Redesigning an antibody against a pentatricopeptide repeat protein

The target is the pentatricopeptide repeat-containing protein At5g48910-like from Syzygium oleosum.

Target sequence, possibly a single domain: MALAENDDDTTKLEALALFREMVRGGHVEPNGFTFPPVLKACARLGMVKEGRQVHGMVAKCGLDGDEFVLSNLVRMYVLCGVMEDAYVLFDERIVRSGGVGKKMNLRRQEGDVVLWNVMVDGYVRMGDLRAARELFNKMPQRSVVSWNG

Starting antibody Fv, numbered sequentially along each chain: VH: EVQLQESGPSLVKPSQTLSLTCSVTGDSITFGYLSWIRKFPGNKLEYMGYINFRGRTSYHPSLKSRISITRDTSKNQYYLQLNSVTTEDTATYYCASISFPVWGAGTTVTVSS VL: DIVLTQSPATLSVTPGDSVSLSCRASQSVDASLHWYQQKSHESPRLLIKYVAGLVSGIPSRFSGSGSGTDFTLSINSVETEDFGMYFCQQRDARRSTFGGGTKLEIK

Structure prediction before any mutation:
Amino acid sequence: MALAENDDDTTKLEALALFREMVRGGHVEPNGFTFPPVLKACARLGMVKEGRQVHGMVAKCGLDGDEFVLSNLVRMYVLCGVMEDAYVLFDERIVRSGGVGKKMNLRRQEGDVVLWNVMVDGYVRMGDLRAARELFNKMPQRSVVSWNG
Amino acid sequence: EVQLQESGPSLVKPSQTLSLTCSVTGDSITFGYLSWIRKFPGNKLEYMGYINFRGRTSYHPSLKSRISITRDTSKNQYYLQLNSVTTEDTATYYCASISFPVWGAGTTVTVSS
Amino acid sequence: DIVLTQSPATLSVTPGDSVSLSCRASQSVDASLHWYQQKSHESPRLLIKYVAGLVSGIPSRFSGSGSGTDFTLSINSVETEDFGMYFCQQRDARRSTFGGGTKLEIK
């Protein structure tokens, strides 16, 4: 009856099994509900190599623009400590493709707020409080007005 | 739409410092990451390095002793300096976003006496 | 550093042919493998991101595949505007490398 360390090993093995089932035979079509559990497992266990492989599958399926999948990808990179990989995705979505100040549907706006918060929390977690503050101050939804859209 | 444009001298003498500017329009560089890439006459691309929105840099190890990437957010510009150039530094120089979907048009620099 | 070896260096084809361009990495590259086209006197243009993700606006005749160390860019029925240089890129967020390129030219 293993308690702490055996639970981590068991969870890691379950995450690997889920990942292997997704890729093994090609019999299961991955979708926007399939990737997030695997990405969450990779994030919790620090499995960045596996997380990057899942990222490739997300891109192949054309789901890298899906709000739920994207937020889990960014969170996976942040929790694995690879802030630059997380920033590339953030830059593609928010900073370079013009999410700031654009009128968007409510689901997109909610997803963007999540991404901003994940990035800020990531920089705080890494001890880069200056980056976190600068990014927080740029955040477009700091005012209540952004919620009316 | 974000646009990048390189500018600087087209001819530099050996042992001098190559200085290039990347001017950015369509967005502020305050939160930008920017990379410099060069293409040699044999069509080989070399990633030179980047600068993040905090001004921190990362350079290709082969260039680390000679390269400096900086920025000026008030001018919305990035800069490349490459010291002690030789004829082997003859190339077309590009600035590009960190995610690489946006590239400048490139500027060709010849190093010759 | 990860070395990306592209082959062949030059590929001569007739418009309408289907072709495959190879990119082999010196060590495993997960999803961070991308493909660019560069025509004469133009800047590189991103075609494929993350191995197989077709970039918006790129014709569907372009596709990417591969994993681990072996990656392929495929062009079904080459058109005259497709001639030029093709580069693969791996991107570790801390550094990046490019392959040596494949020149696609008319036979």

All structures and outcomes here are computed predictions, untested by experiment.

Suppose the first step swaps in light Y50D. Would that be an upgrade for binding?

Result: No, a large predicted downgrade. In the starting design, our first reference, this CDR-L2 tyrosine rests against H55 and A59 on a target helix. With aspartate, the antibody cannot be placed reliably. A short, charged side chain is probably a poor replacement for a broad ring on that surface.

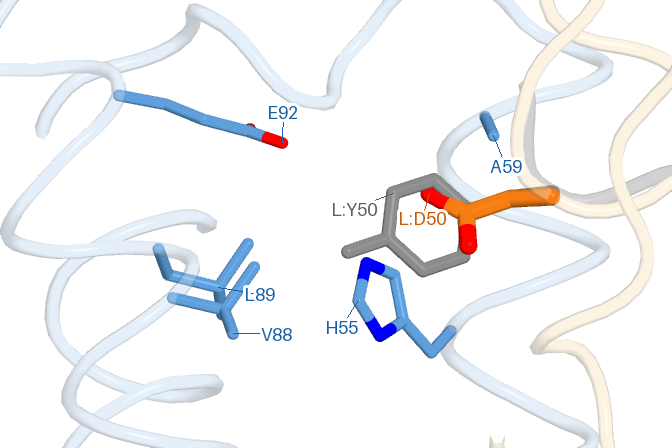
Light Y50D laid onto the earlier pose near target H55 and A59, with the old side chain gray, the new one orange and target residues blue. These views use one predicted model apiece and draw its polar contacts as dashes; the discussion ignores those that don't recur across predictions.

Suppose heavy Y33L is introduced. What happens to binding?

Result: It would probably weaken. The CDR-H1 tyrosine lies against target E84 and Y87 and hydrogen-bonds to target E84 and Y123. The leucine variant has no dependable pose. Leucine is still hydrophobic, but the site seems to use the ring, the hydroxyl or both.

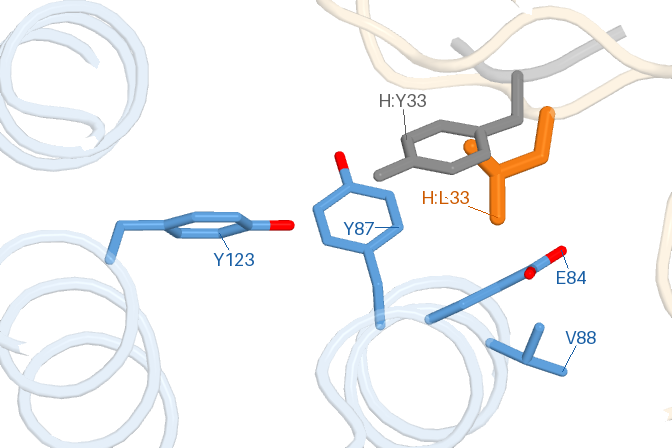
Heavy Y33L beside target E84, Y87 and Y123.

Is it true that heavy R54E with heavy S99I leaves binding unaffected?

Result: No, predicted binding drops sharply. Heavy R54, in CDR-H2, forms salt bridges with target D128 and E134, while heavy S99, in CDR-H3, touches target E92. Glutamate may be repelled by the first two acids, and isoleucine may sit badly against the third. Without a trustworthy pose or separate variants, neither can be singled out.

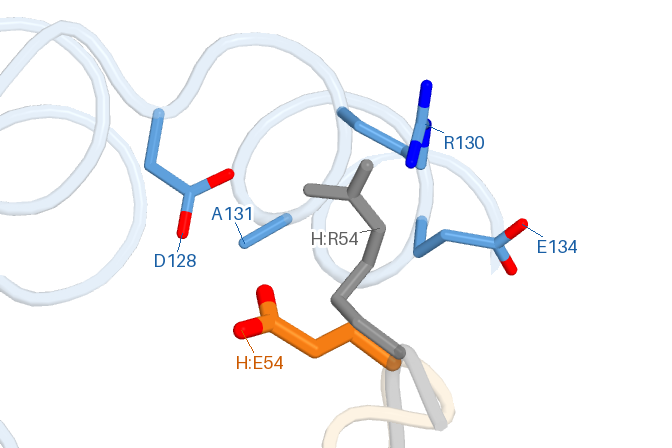
Heavy R54E among target D128, R130, A131 and E134.

Would swapping in light Y50S be an upgrade?

Result: No, a steep downgrade is predicted, with no settled pose. Serine is uncharged, so charge alone is unlikely to explain the aspartate result. Both substitutions remove the ring that covers target H55 and A59, making lost packing the likelier cause.

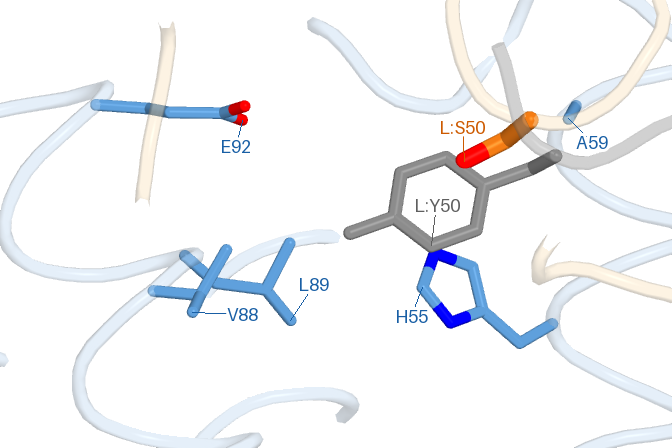
Light Y50S near target H55 and A59.

What happens if heavy Y50N, heavy F53L and light Y50N arrive together?

Result: Binding would probably weaken greatly. In the reference, heavy Y50 grazes target E84, heavy F53 nestles against target Y87, Y123 and A131, and light Y50 covers its helix patch. Removing all three rings leaves the placement uncertain. The light substitution might be enough alone, so this says little about the two in CDR-H2.

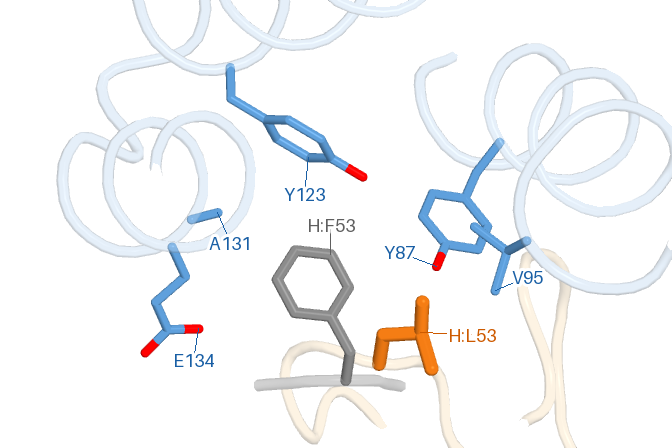
Heavy F53L laid onto the earlier pose near target Y87, Y123 and A131.

Does heavy R54S leave binding unaffected?

Result: No, predicted binding rises greatly, and this becomes the reference. Arginine bridges to target D128 and E134 but also brings its positive charge close to target R130. Serine gives up the bridges, hydrogen-bonds to D128 and still touches R130 and A131. Nearby, heavy N52 and Y50 gain hydrogen bonds to target D128 and E84 respectively, and heavy F53 reaches target L135, though some packing elsewhere is lost. A small, neutral residue plausibly lets the loop settle against this patch of mixed charge.

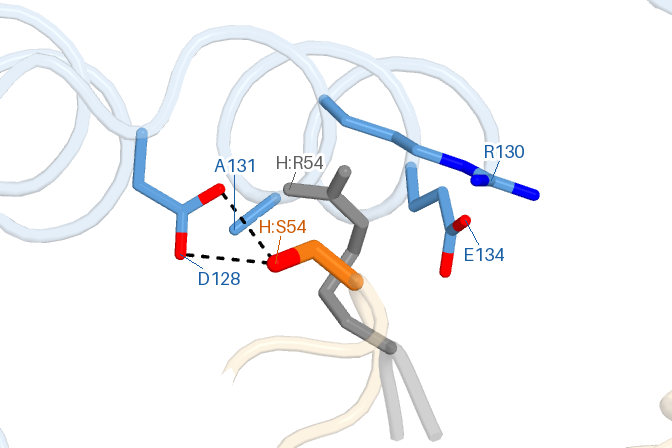
Heavy R54S among target D128, R130, A131 and E134.

Suppose the next step makes heavy T30S, heavy Y33R and light V51E. Is that an upgrade?

Result: No, a major predicted downgrade, without a reliable pose. Heavy T30 only brushes target K138, and light V51 has no lasting contact. Suspicion therefore falls on losing heavy Y33, with its packing against target E84 and Y87 and its bond to target Y123. That fits the leucine result, though this step does not isolate it.

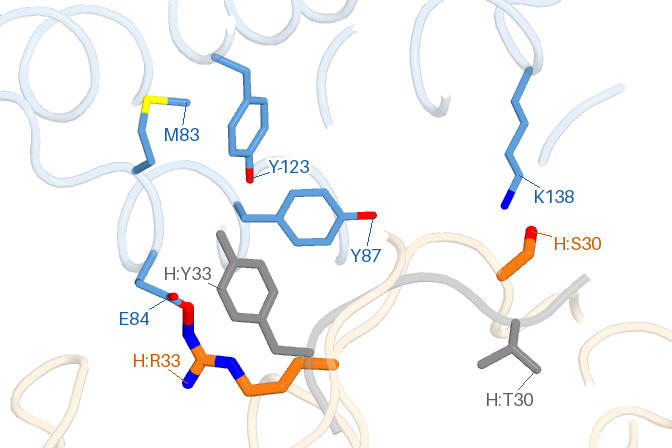
Heavy Y33R and T30S with target E84, Y87, Y123 and K138.

Suppose heavy Y50A, F53P and S54T are introduced. How does binding respond?

Result: It would likely weaken a great deal. Alanine loses the hydrogen bond to target E84. Proline keeps target Y87 but lets go of Y123, A131 and L135, and threonine touches target A131 without bonding to D128. Heavy Y33, N52 and R56 also lose hydrogen bonds, suggesting that the three substitutions together unseat CDR-H2 and its surroundings.

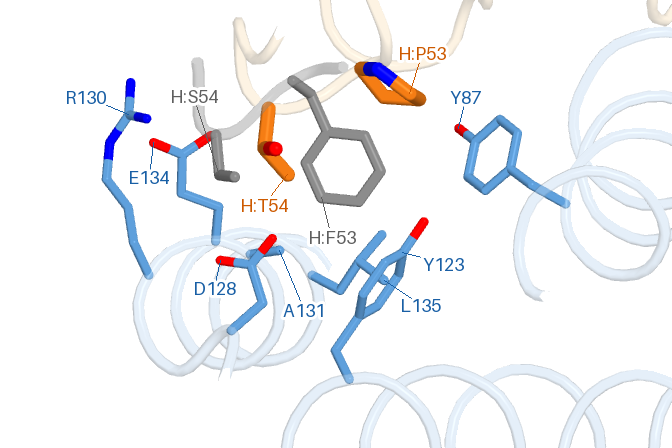
Heavy F53P and S54T with target Y87, Y123, D128 and A131.

Is it true that light D30E with light A93M makes no difference?

Result: No, modelled binding rises, and the pair joins the reference. In CDR-L1, glutamate stays against target K49 and trades a hydrogen bond to Q53 for contact with R52, placing its acid by two basic residues. In CDR-L3, methionine reaches target E84 and V88, where alanine has no steady contact in the preceding reference. Light R94 also gains a salt bridge to target E84. Extra reach may help at either position.

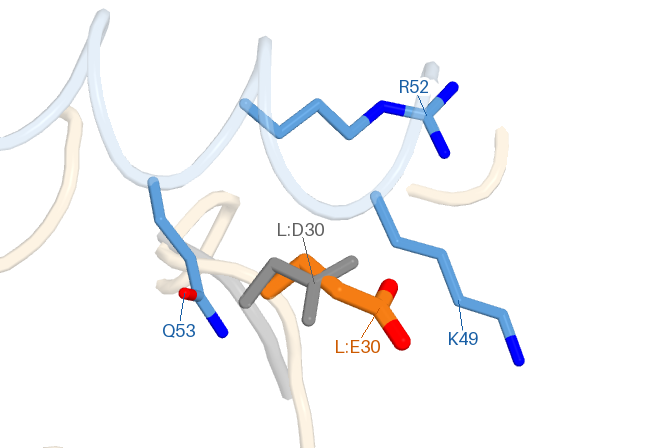
Light D30E beside target K49, R52 and Q53.

What happens with heavy D27L, heavy F53Y and light Y50F?

Result: Binding would probably weaken severely. The pose shifts, and the new heavy Y53 touches target Y123 and D128, abandoning Y87, A131, E134 and L135. Light F50 keeps target H55 but loses A59, while heavy L27 merely skims target Y87 and V95. Adding or removing a hydroxyl looks conservative, but either could matter here, and the shift obscures the cause.

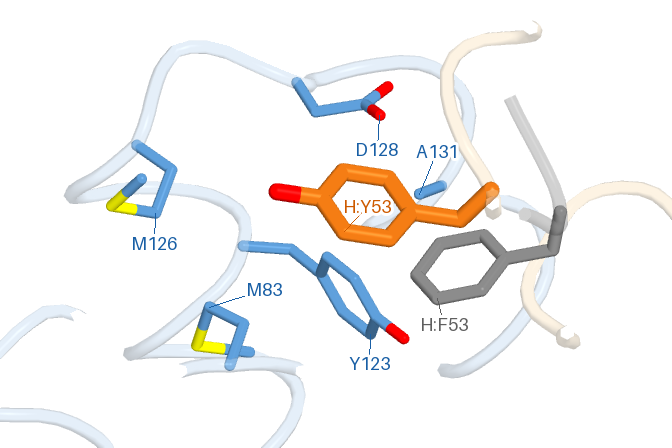
Heavy F53Y near target Y123, D128 and A131, with the old binder laid onto the new pose.

Suppose heavy F31I, heavy F100R and light S32T go in. What happens to binding?

Result: It would likely improve, and all three enter the reference. Heavy F100 has no steady partner, whereas arginine forms a salt bridge with target D91 and a backbone hydrogen bond with target R96, despite the like charge there. Light T32 newly touches target R52. Heavy position 31 loses its contact with target K138, which now pairs with heavy D27, and heavy I29 gains contacts with target Y87 and L135. The new bridges may contribute, but the credit belongs to the set.

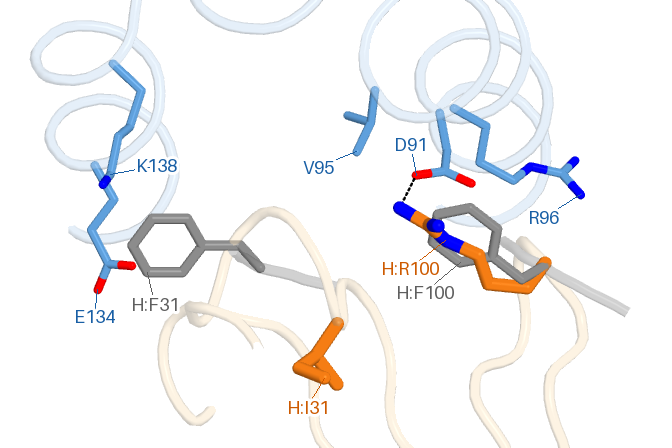
Heavy F100R and F31I with target D91, R96 and K138.

Is binding unaffected by heavy Y50R with heavy S54Y?

Result: No, it is predicted to fall steeply, and no convincing pose emerges. The replaced side chains hydrogen-bond to target E84 and D128 respectively. Arginine could in principle pair with E84 but may not fit, and tyrosine may crowd the spot where serine does well.

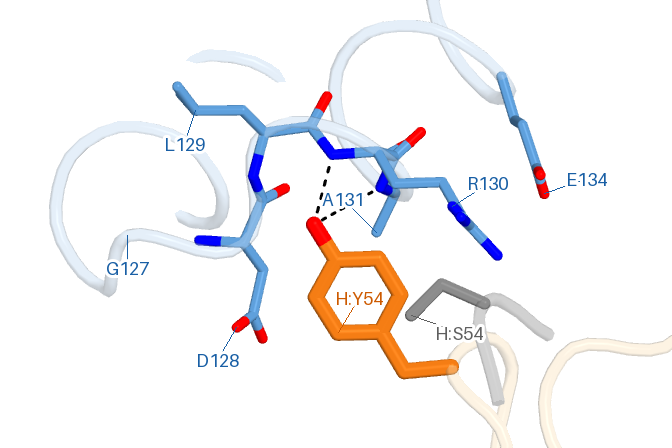
Heavy S54Y near target D128, R130 and A131.

Suppose someone swaps in heavy R56S. Is that an upgrade?

Result: No, the prediction is more of a wash, and the reference stays. This CDR-H2 arginine hydrogen-bonds to the backbone of target G127 and leans on D128. Serine bonds to D128 instead, apparently an even trade on the same target loop.

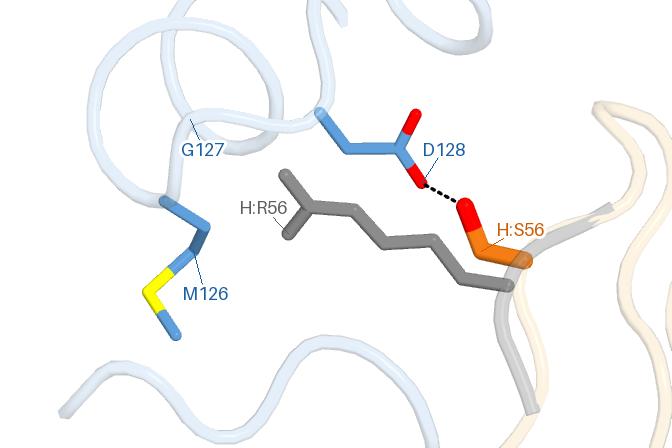
Heavy R56S beside target G127 and D128.

What happens if heavy R56S comes with heavy S58A and light V51A?

Result: Little change in binding is expected, so the reference stands. Serine again bonds to target D128, and the other two positions lack steady contacts before and after. Heavy I98 gains packing against target V88, while heavy D27 loses its salt bridge and heavy I29 its contacts with target Y87 and L135, suggesting that these are dispensable.

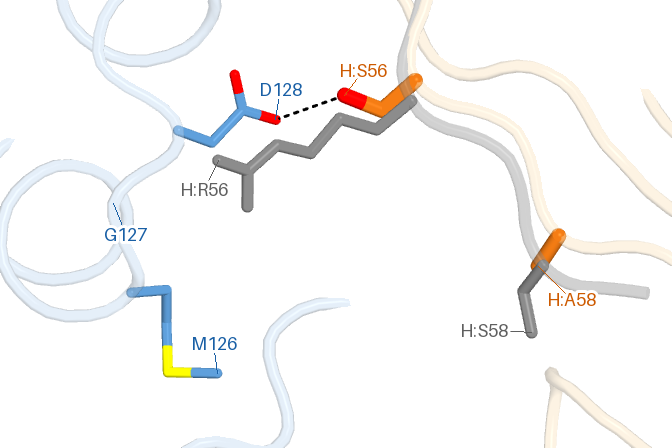
Heavy R56S and S58A near target M126, G127 and D128.

The best design overall carries heavy F31I, R54S and F100R with light D30E, S32T and A93M. It is predicted to bind far better than the start, through a confidently modelled interface.

Final sequence: VH: EVQLQESGPSLVKPSQTLSLTCSVTGDSITIGYLSWIRKFPGNKLEYMGYINFSGRTSYHPSLKSRISITRDTSKNQYYLQLNSVTTEDTATYYCASISRPVWGAGTTVTVSS VL: DIVLTQSPATLSVTPGDSVSLSCRASQSVEATLHWYQQKSHESPRLLIKYVAGLVSGIPSRFSGSGSGTDFTLSINSVETEDFGMYFCQQRDMRRSTFGGGTKLEIK

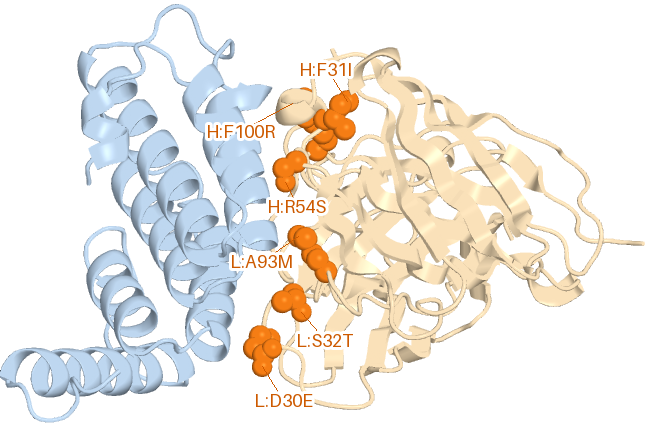
The final complex, with the target pale blue, the binder pale orange and side chains that differ from the start as orange spheres.

The predictions favor an aromatic core: tyrosine at light 50 against target H55 and A59, tyrosine at heavy 33 against target E84, Y87 and Y123, and phenylalanine at heavy 53 across target Y87, Y123, A131 and L135. Single substitutions support the first two, while the case for heavy F53, and for heavy Y50 bonding to target E84, rests on contacts and combined steps. Heavy 54 does best as a small, neutral serine beside target D128 and R130, and heavy 56 accepts arginine or serine.

Around that core, the favored combinations put glutamate at light 30 and threonine at light 32 by target R52, methionine at light 93 against target E84, and arginine at heavy 100 opposite target D91. The predictions argue against stripping the core rings or putting bulk or charge at heavy 54, even where salt bridges are on offer.